# Designing a minibinder against a cyclic nucleotide-binding protein

The target is a cyclic nucleotide-binding domain-containing protein from Gammaproteobacteria.

Target sequence: MLVPLAIFTKVDSSFEHCIYSKPLLTGKRYQNMQGMKMDLTTEHLSKVELLKRLDHAALLKLAEKGKLIPVSEGTVIIAEDSQDNMFYAILQGRVDIHISSPGSLLLDKAEGKVVATLKAGETVGEMALVGQKRRSATAKAREEVLLACWDPAELETLFEEDYELGFRVQQQLARSFGERLSKTNLIARNF

Starting binder: MNKPKKKFKILYEFIKKEAKLLGKMEEEVEKSGNIEEVYKKHPEVRKIENKIFEEELKKAEND

All structures and effects described here come from computational prediction, and none has been measured.

## Candidate 1

Two mutations fall in the binder's first helix: Pro4 to Ile and Gly23 to Asn. Pro4 rests on target Tyr163, while Gly23 only grazes target Asn190.

The pair is predicted to be advantageous and becomes the incumbent, the design to beat. Ile4 extends its reach to target Glu164 and Phe167, and Asn23 hydrogen-bonds to target Asn190 and the Lys133 backbone. Added nonpolar contact, new polar bonds or both could outweigh the loss of binder Lys7's salt bridge to target Glu164.

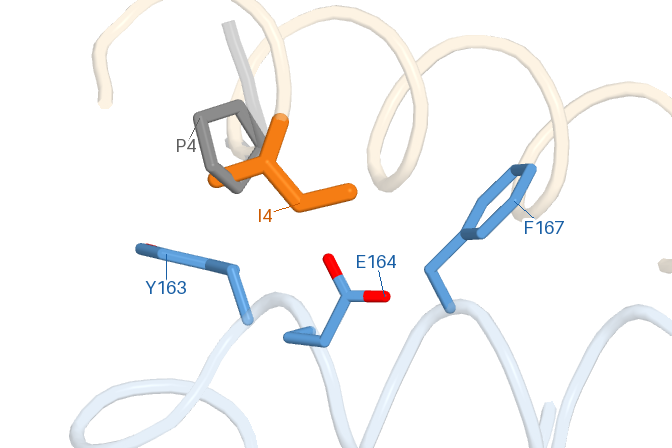
Pro4 to Ile beside target Tyr163, Glu164 and Phe167, with the old side chain gray, the new one orange and target residues blue. In every panel, a dashed line is a polar contact in that particular model; some don't hold up in repeat predictions, and the text doesn't count them.

## Candidate 2

The mutations are Lys20 to Arg, Leu22 to Ile and Arg46 to Tyr. Lys20 touches target Gln132, Leu22 sits against target Met127, Phe177, Arg180 and Leu181, and Arg46 has no steady partner.

These are predicted to be harmless, and the incumbent stays. Arg20 and Ile22 keep the same partners, as suits conservative substitutions, and Tyr46 finds none.

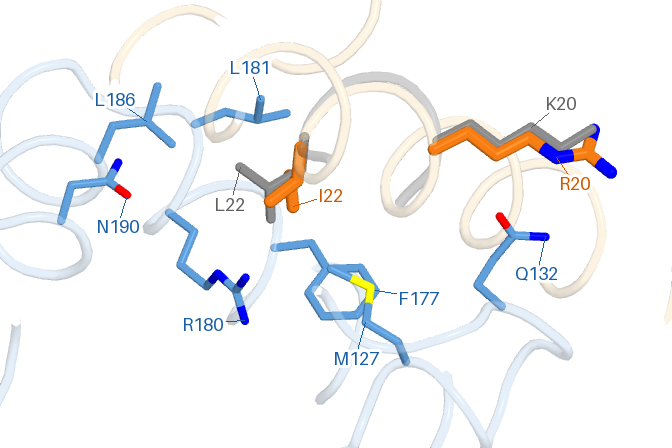
Leu22 to Ile and Lys20 to Arg near target Met127, Gln132, Phe177 and Leu181.

## Candidate 3

Asn23 to Glu is combined with Tyr39 to Leu. Asn23 bonds to target Lys133 and Asn190. From the second helix, Tyr39 touches target Leu186 and hydrogen-bonds to the backbone at Leu181 and Lys183.

By the model, this candidate is less likely to bind. Glu23 has no lasting contact, and Leu39 meets only target Thr184. Neither new side chain can ordinarily donate a hydrogen bond to a backbone carbonyl, so either may be responsible.

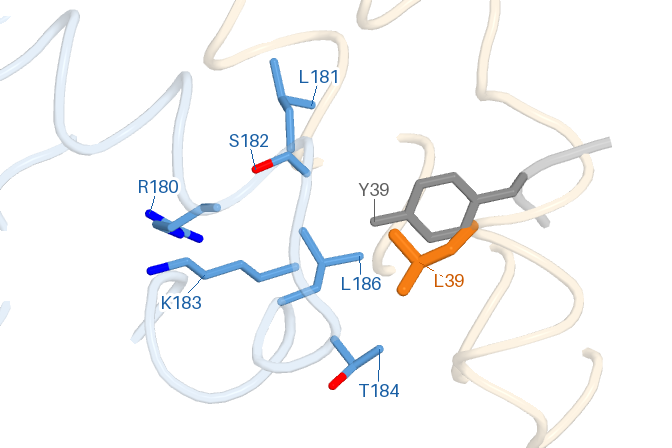
Tyr39 to Leu beside target Leu181, Lys183, Thr184 and Leu186.

## Candidate 4

This candidate carries Lys5 to Glu, Leu11 to Pro and Ala19 to Pro. Lys5 lies on target Tyr163, Leu11 on target Phe167, Gln170 and Gln171, and Ala19 on target Met127, Gln132 and Phe177.

The set is predicted to be severely damaging, and the model cannot place the binder reliably. Proline lacks the amide hydrogen that helical bonding requires, so the prolines probably disrupt the main contact helix.

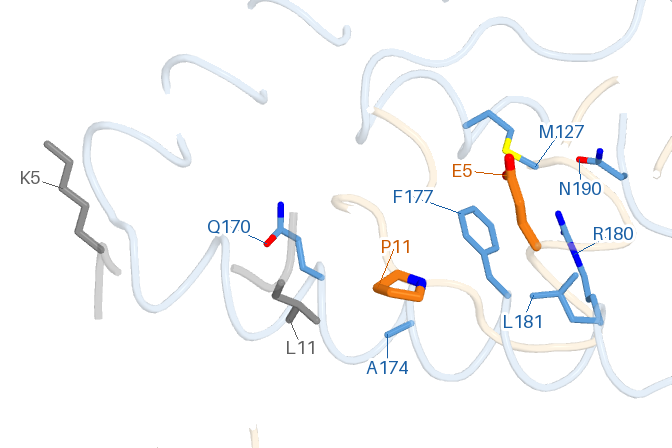
Leu11 to Pro and Lys5 to Glu, laid onto the earlier pose, with target Gln170, Ala174 and Phe177.

## Candidate 5

Leu22 to Ala accompanies Glu26 to Asp. Leu22 occupies the patch around target Met127, Phe177 and Leu181. Glu26 forms a salt bridge with target Arg135, bonds to Asn190 and touches Leu186 and Ile187.

The model predicts a harmful effect. Ala22 hardly reaches the target. Asp26 loses the salt bridge but keeps the Asn190 bond and adds one to the Ile187 backbone. Leaving the hydrophobic patch uncovered is a plausible cost.

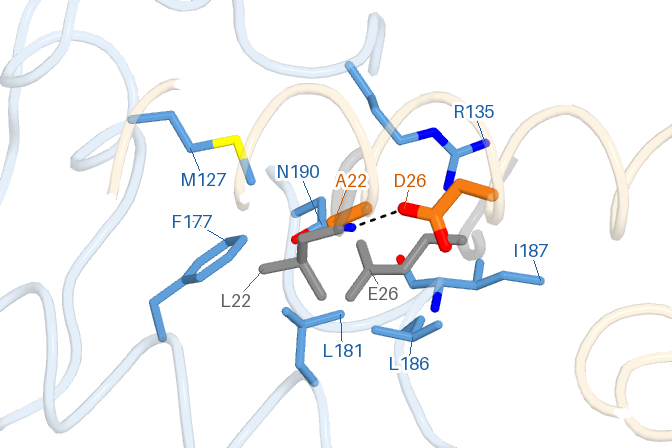
Glu26 to Asp and Leu22 to Ala near target Arg135, Phe177, Leu181 and Asn190.

## Candidate 6

Leu22 to Ala now comes with Glu26 to Gln, which keeps the length but removes the charge of the residue paired with target Arg135.

This combination is predicted to be damaging. Ala22 makes no stable contact, and Gln26 merely rests against Arg135. The shared alanine points to position 22, although both candidates also give up the salt bridge.

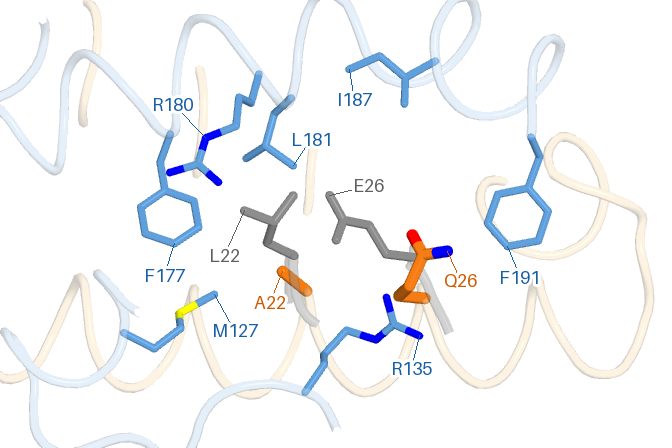
Glu26 to Gln and Leu22 to Ala near target Met127, Arg135 and Phe177.

## Candidate 7

Three side chains grow: Ile15 to Trp, Ala19 to Leu and Met25 to Trp. Ile15 nestles among target Val130, Gln170, Leu173, Ala174 and Phe177. Ala19 faces target Met127, Gln132 and Phe177, and Met25 touches target Leu186.

Binding is far less likely, by the model, and no trustworthy arrangement emerges. Positions 15 and 19 are closely surrounded, so crowding is a reasonable guess, though no mutation is isolated.

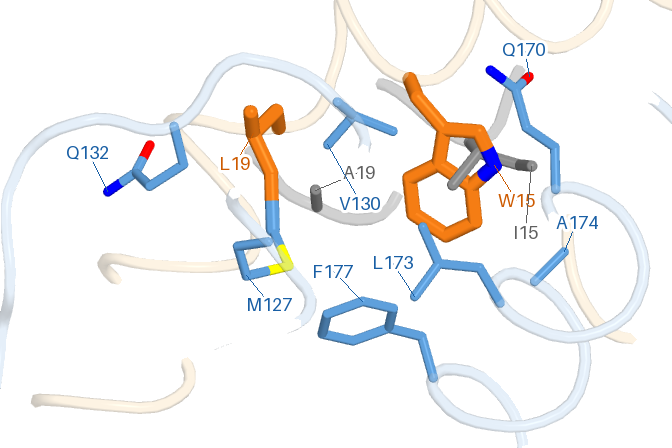
Ile15 to Trp and Ala19 to Leu among target Met127, Val130, Leu173 and Phe177.

## Candidate 8

The mutations are Lys7 to Leu, Leu22 to Phe and Leu57 to Ile. Lys7 leans on target Phe167, Leu22 covers the target's Met127 patch, and Leu57 has no persistent contact.

Together they are predicted to be very harmful. The binder docks differently, with Phe22 against target Ala174, Phe177, Gly178 and Leu181, while Leu7 and Ile57 have no steady partners. The ring may be too bulky for the site that leucine occupies.

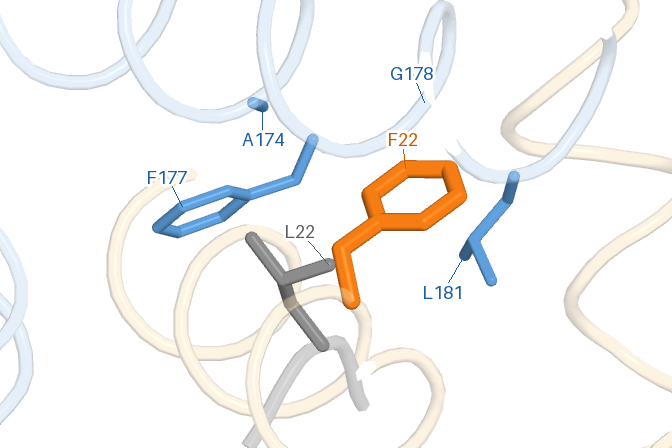
Leu22 to Phe, with the old binder laid onto the new pose, beside target Ala174, Phe177, Gly178 and Leu181.

## Candidate 9

Phe8 to Tyr, Ile15 to Leu and Pro43 to Asp come together. Phe8 lies against target Phe159, Tyr163, Gly166 and Gln170. Ile15 sits between target Val130 and Phe177, and Pro43 makes no regular contact.

The model predicts that the set is helpful, and it becomes the incumbent. Tyr8 and Leu15 keep their predecessors' partners, and Asp43 stays clear. Nearby, binder Tyr12 trades its hydrogen bond to the target's Val130 backbone for bonds to Glu156 and Gln170. The helix may seat slightly differently, but no single mutation can be credited.

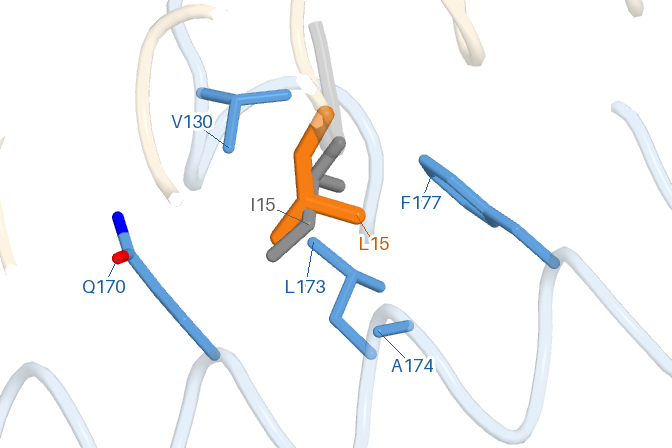
Ile15 to Leu among target Val130, Gln170, Leu173, Ala174 and Phe177.

## Candidate 10

Next come Lys5 to Glu, Lys7 to Met and Leu11 to Gly. The lysines touch target Tyr163 and Phe167 respectively, and Leu11 spans target Phe167, Gln170 and Gln171.

All three together are predicted to be tolerated, leaving the incumbent in place. Glu5 hydrogen-bonds to Tyr163, Met7 keeps Phe167, and Gly11 just brushes Gln170. Leu11's packing seems dispensable or compensated, which supports blaming the prolines in candidate 4.

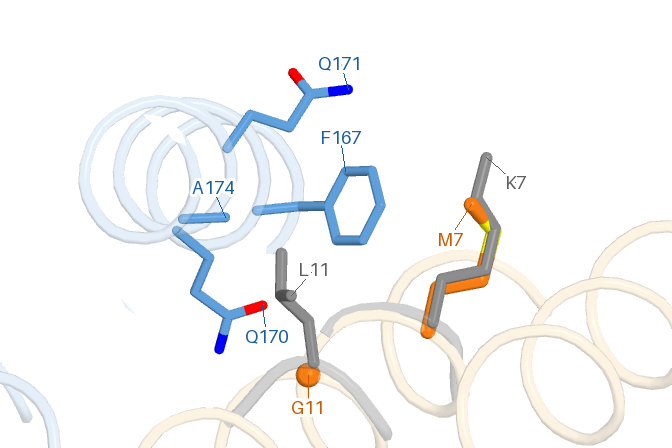
Leu11 to Gly and Lys7 to Met beside target Phe167, Gln170 and Gln171.

## Candidate 11

Lys7 to Met is paired with Arg46 to Tyr. Lys7 touches target Phe167, and in this incumbent Arg46 reaches target Leu181.

Predicted binding is essentially unchanged, so neither is kept. Both replacements retain those contacts, suggesting that these positions need no positive charge.

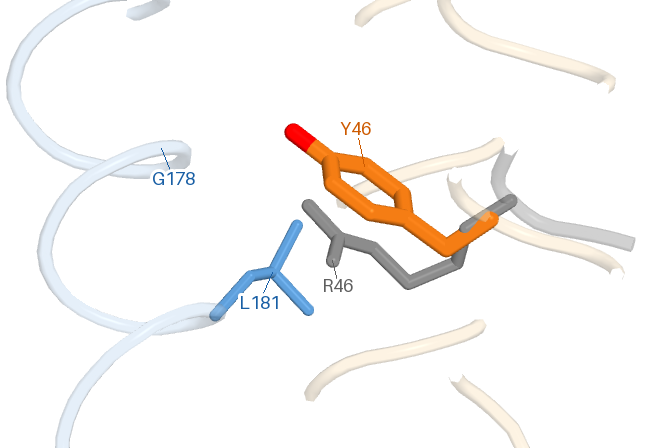
Arg46 to Tyr beside target Gly178 and Leu181.

## Candidate 12

This candidate combines Lys5 to Glu, Glu18 to Leu and Leu22 to Ile. Lys5 touches target Tyr163, Glu18 touches target Phe177, and Leu22 meets target Met127, Phe177, Arg180 and Leu181.

The result is less likely to bind, by the model. Glu5 bonds to Tyr163 and Leu18 stays on Phe177, but Ile22 loses Arg180 and binder Tyr12 loses its bond to target Gln170. Glu5 and Ile22 both appear in tolerated candidates, so suspicion falls on Leu18, although its contacts offer no explanation.

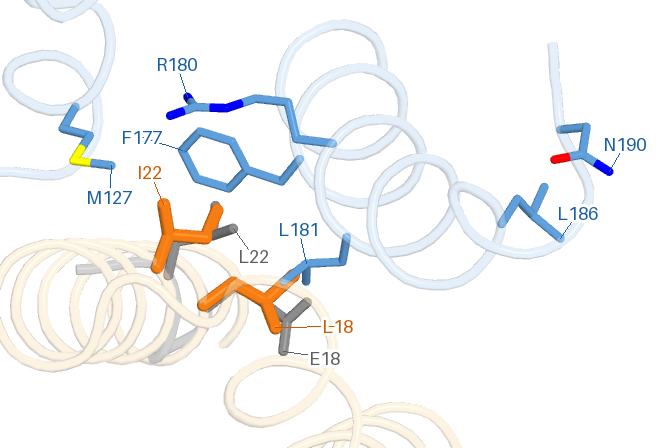
Leu22 to Ile and Glu18 to Leu near target Met127, Phe177, Arg180 and Leu181.

## Candidate 13

Lys5 to Ile joins Tyr8 to Ile. Both original residues touch target Tyr163, and Tyr8 also covers target Phe159, Gly166 and Gln170.

The model predicts severe damage and finds no dependable docking. A target glycine leaves room for a flat ring, which a short, branched isoleucine probably cannot replace. Ile5 may also contribute.

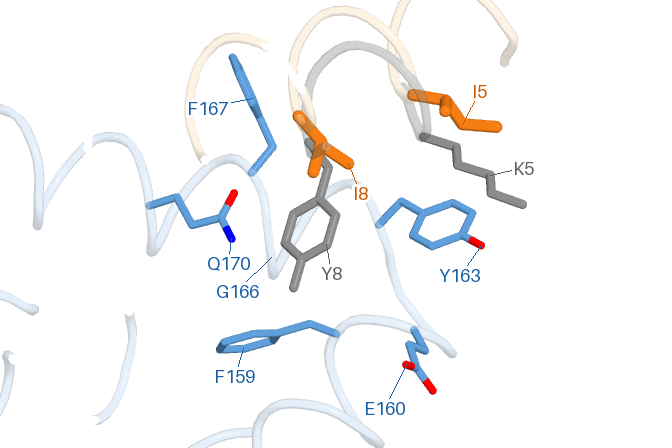
Tyr8 to Ile and Lys5 to Ile near target Phe159, Tyr163, Gly166 and Gln170.

## Candidate 14

The mutations are Lys5 to Leu, on target Tyr163, and Glu30 to Asp, at a salt bridge with target Arg135.

They are predicted to be harmful. Leu5 still touches Tyr163, but Asp30 meets target Met1 instead of Arg135, perhaps being too short for the bridge. Binder Tyr12 and Tyr39 also lose hydrogen bonds, to target Glu156 and Lys183 respectively, so the cause is uncertain.

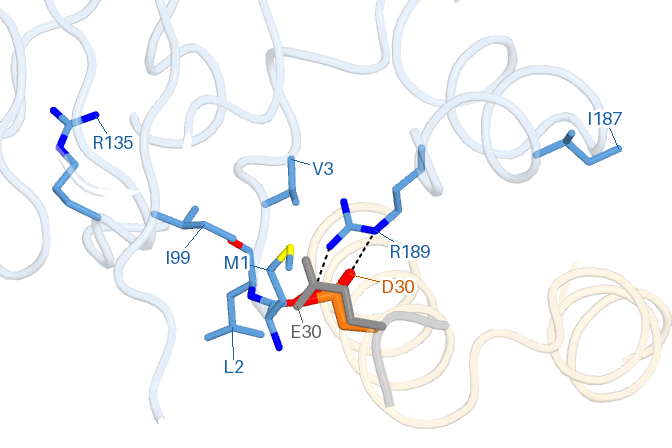
Glu30 to Asp near target Met1 and Arg135.

## Candidate 15

Leu11 to Met, Tyr12 to Ala and Glu26 to Asp are introduced. Leu11 lies on target Phe167, Gln170 and Gln171. Tyr12 touches target Val130 and bonds to Glu156 and Gln170, while Glu26 pairs with target Arg135.

The set is predicted to be harmless, and the incumbent stands. Met11 keeps the same partners, whereas Ala12 and Asp26 only skim target Gln170 and Arg189 respectively. The contacts do not explain why such losses cost so little, but the result further implicates Ala22 in candidates 5 and 6.

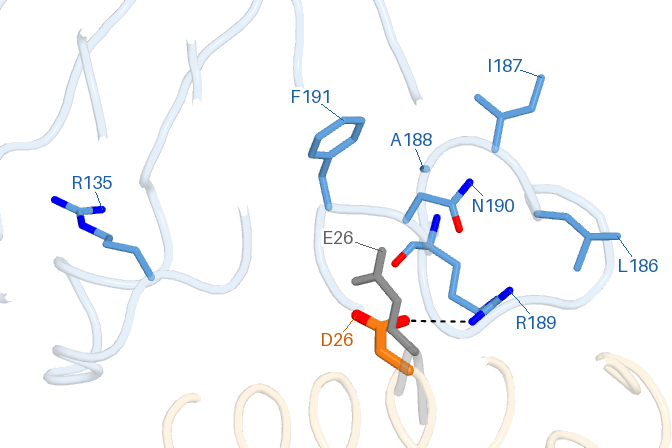
Glu26 to Asp near target Arg135, Arg189 and Asn190.

## What the target favors

Candidate 9 is the best design, carrying Pro4 to Ile, Phe8 to Tyr, Ile15 to Leu, Gly23 to Asn and Pro43 to Asp. By the model, it is far more likely to bind than the starting design.

Final binder: MNKIKKKYKILYEFLKKEAKLLNKMEEEVEKSGNIEEVYKKHDEVRKIENKIFEEELKKAEND

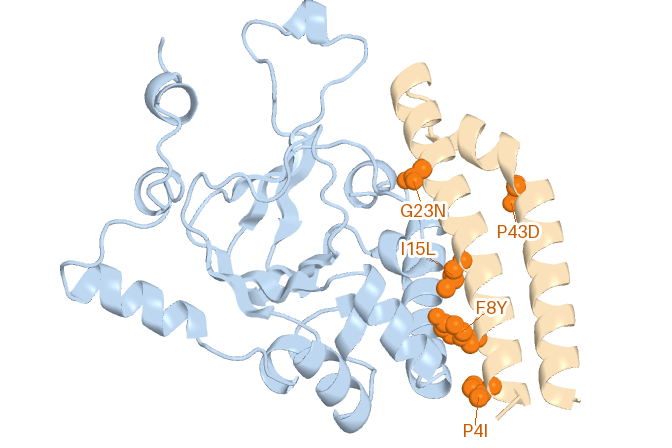
The final complex, with the target pale blue, the binder pale orange and side chains that differ from the start as orange spheres.

The predictions favor an unbroken first helix with closely fitted side chains: an aromatic ring at position 8 over target Gly166, medium aliphatic residues at 15 and 22 around target Phe177, and a small residue at 19. Ile4 appears to suit target Tyr163 and Phe167. Polar support comes from Asn23 and Tyr39 bonding to the target backbone, and from Glu30 reaching target Arg135. Binder positions 7, 11, 12, 26 and 46 look more forgiving.

Because mutations come in groups, these assignments remain inferences. The predictions argue against prolines within the contact helix, extra bulk at 15 and 19, alanine or phenylalanine at 22, and losing the ring at 8.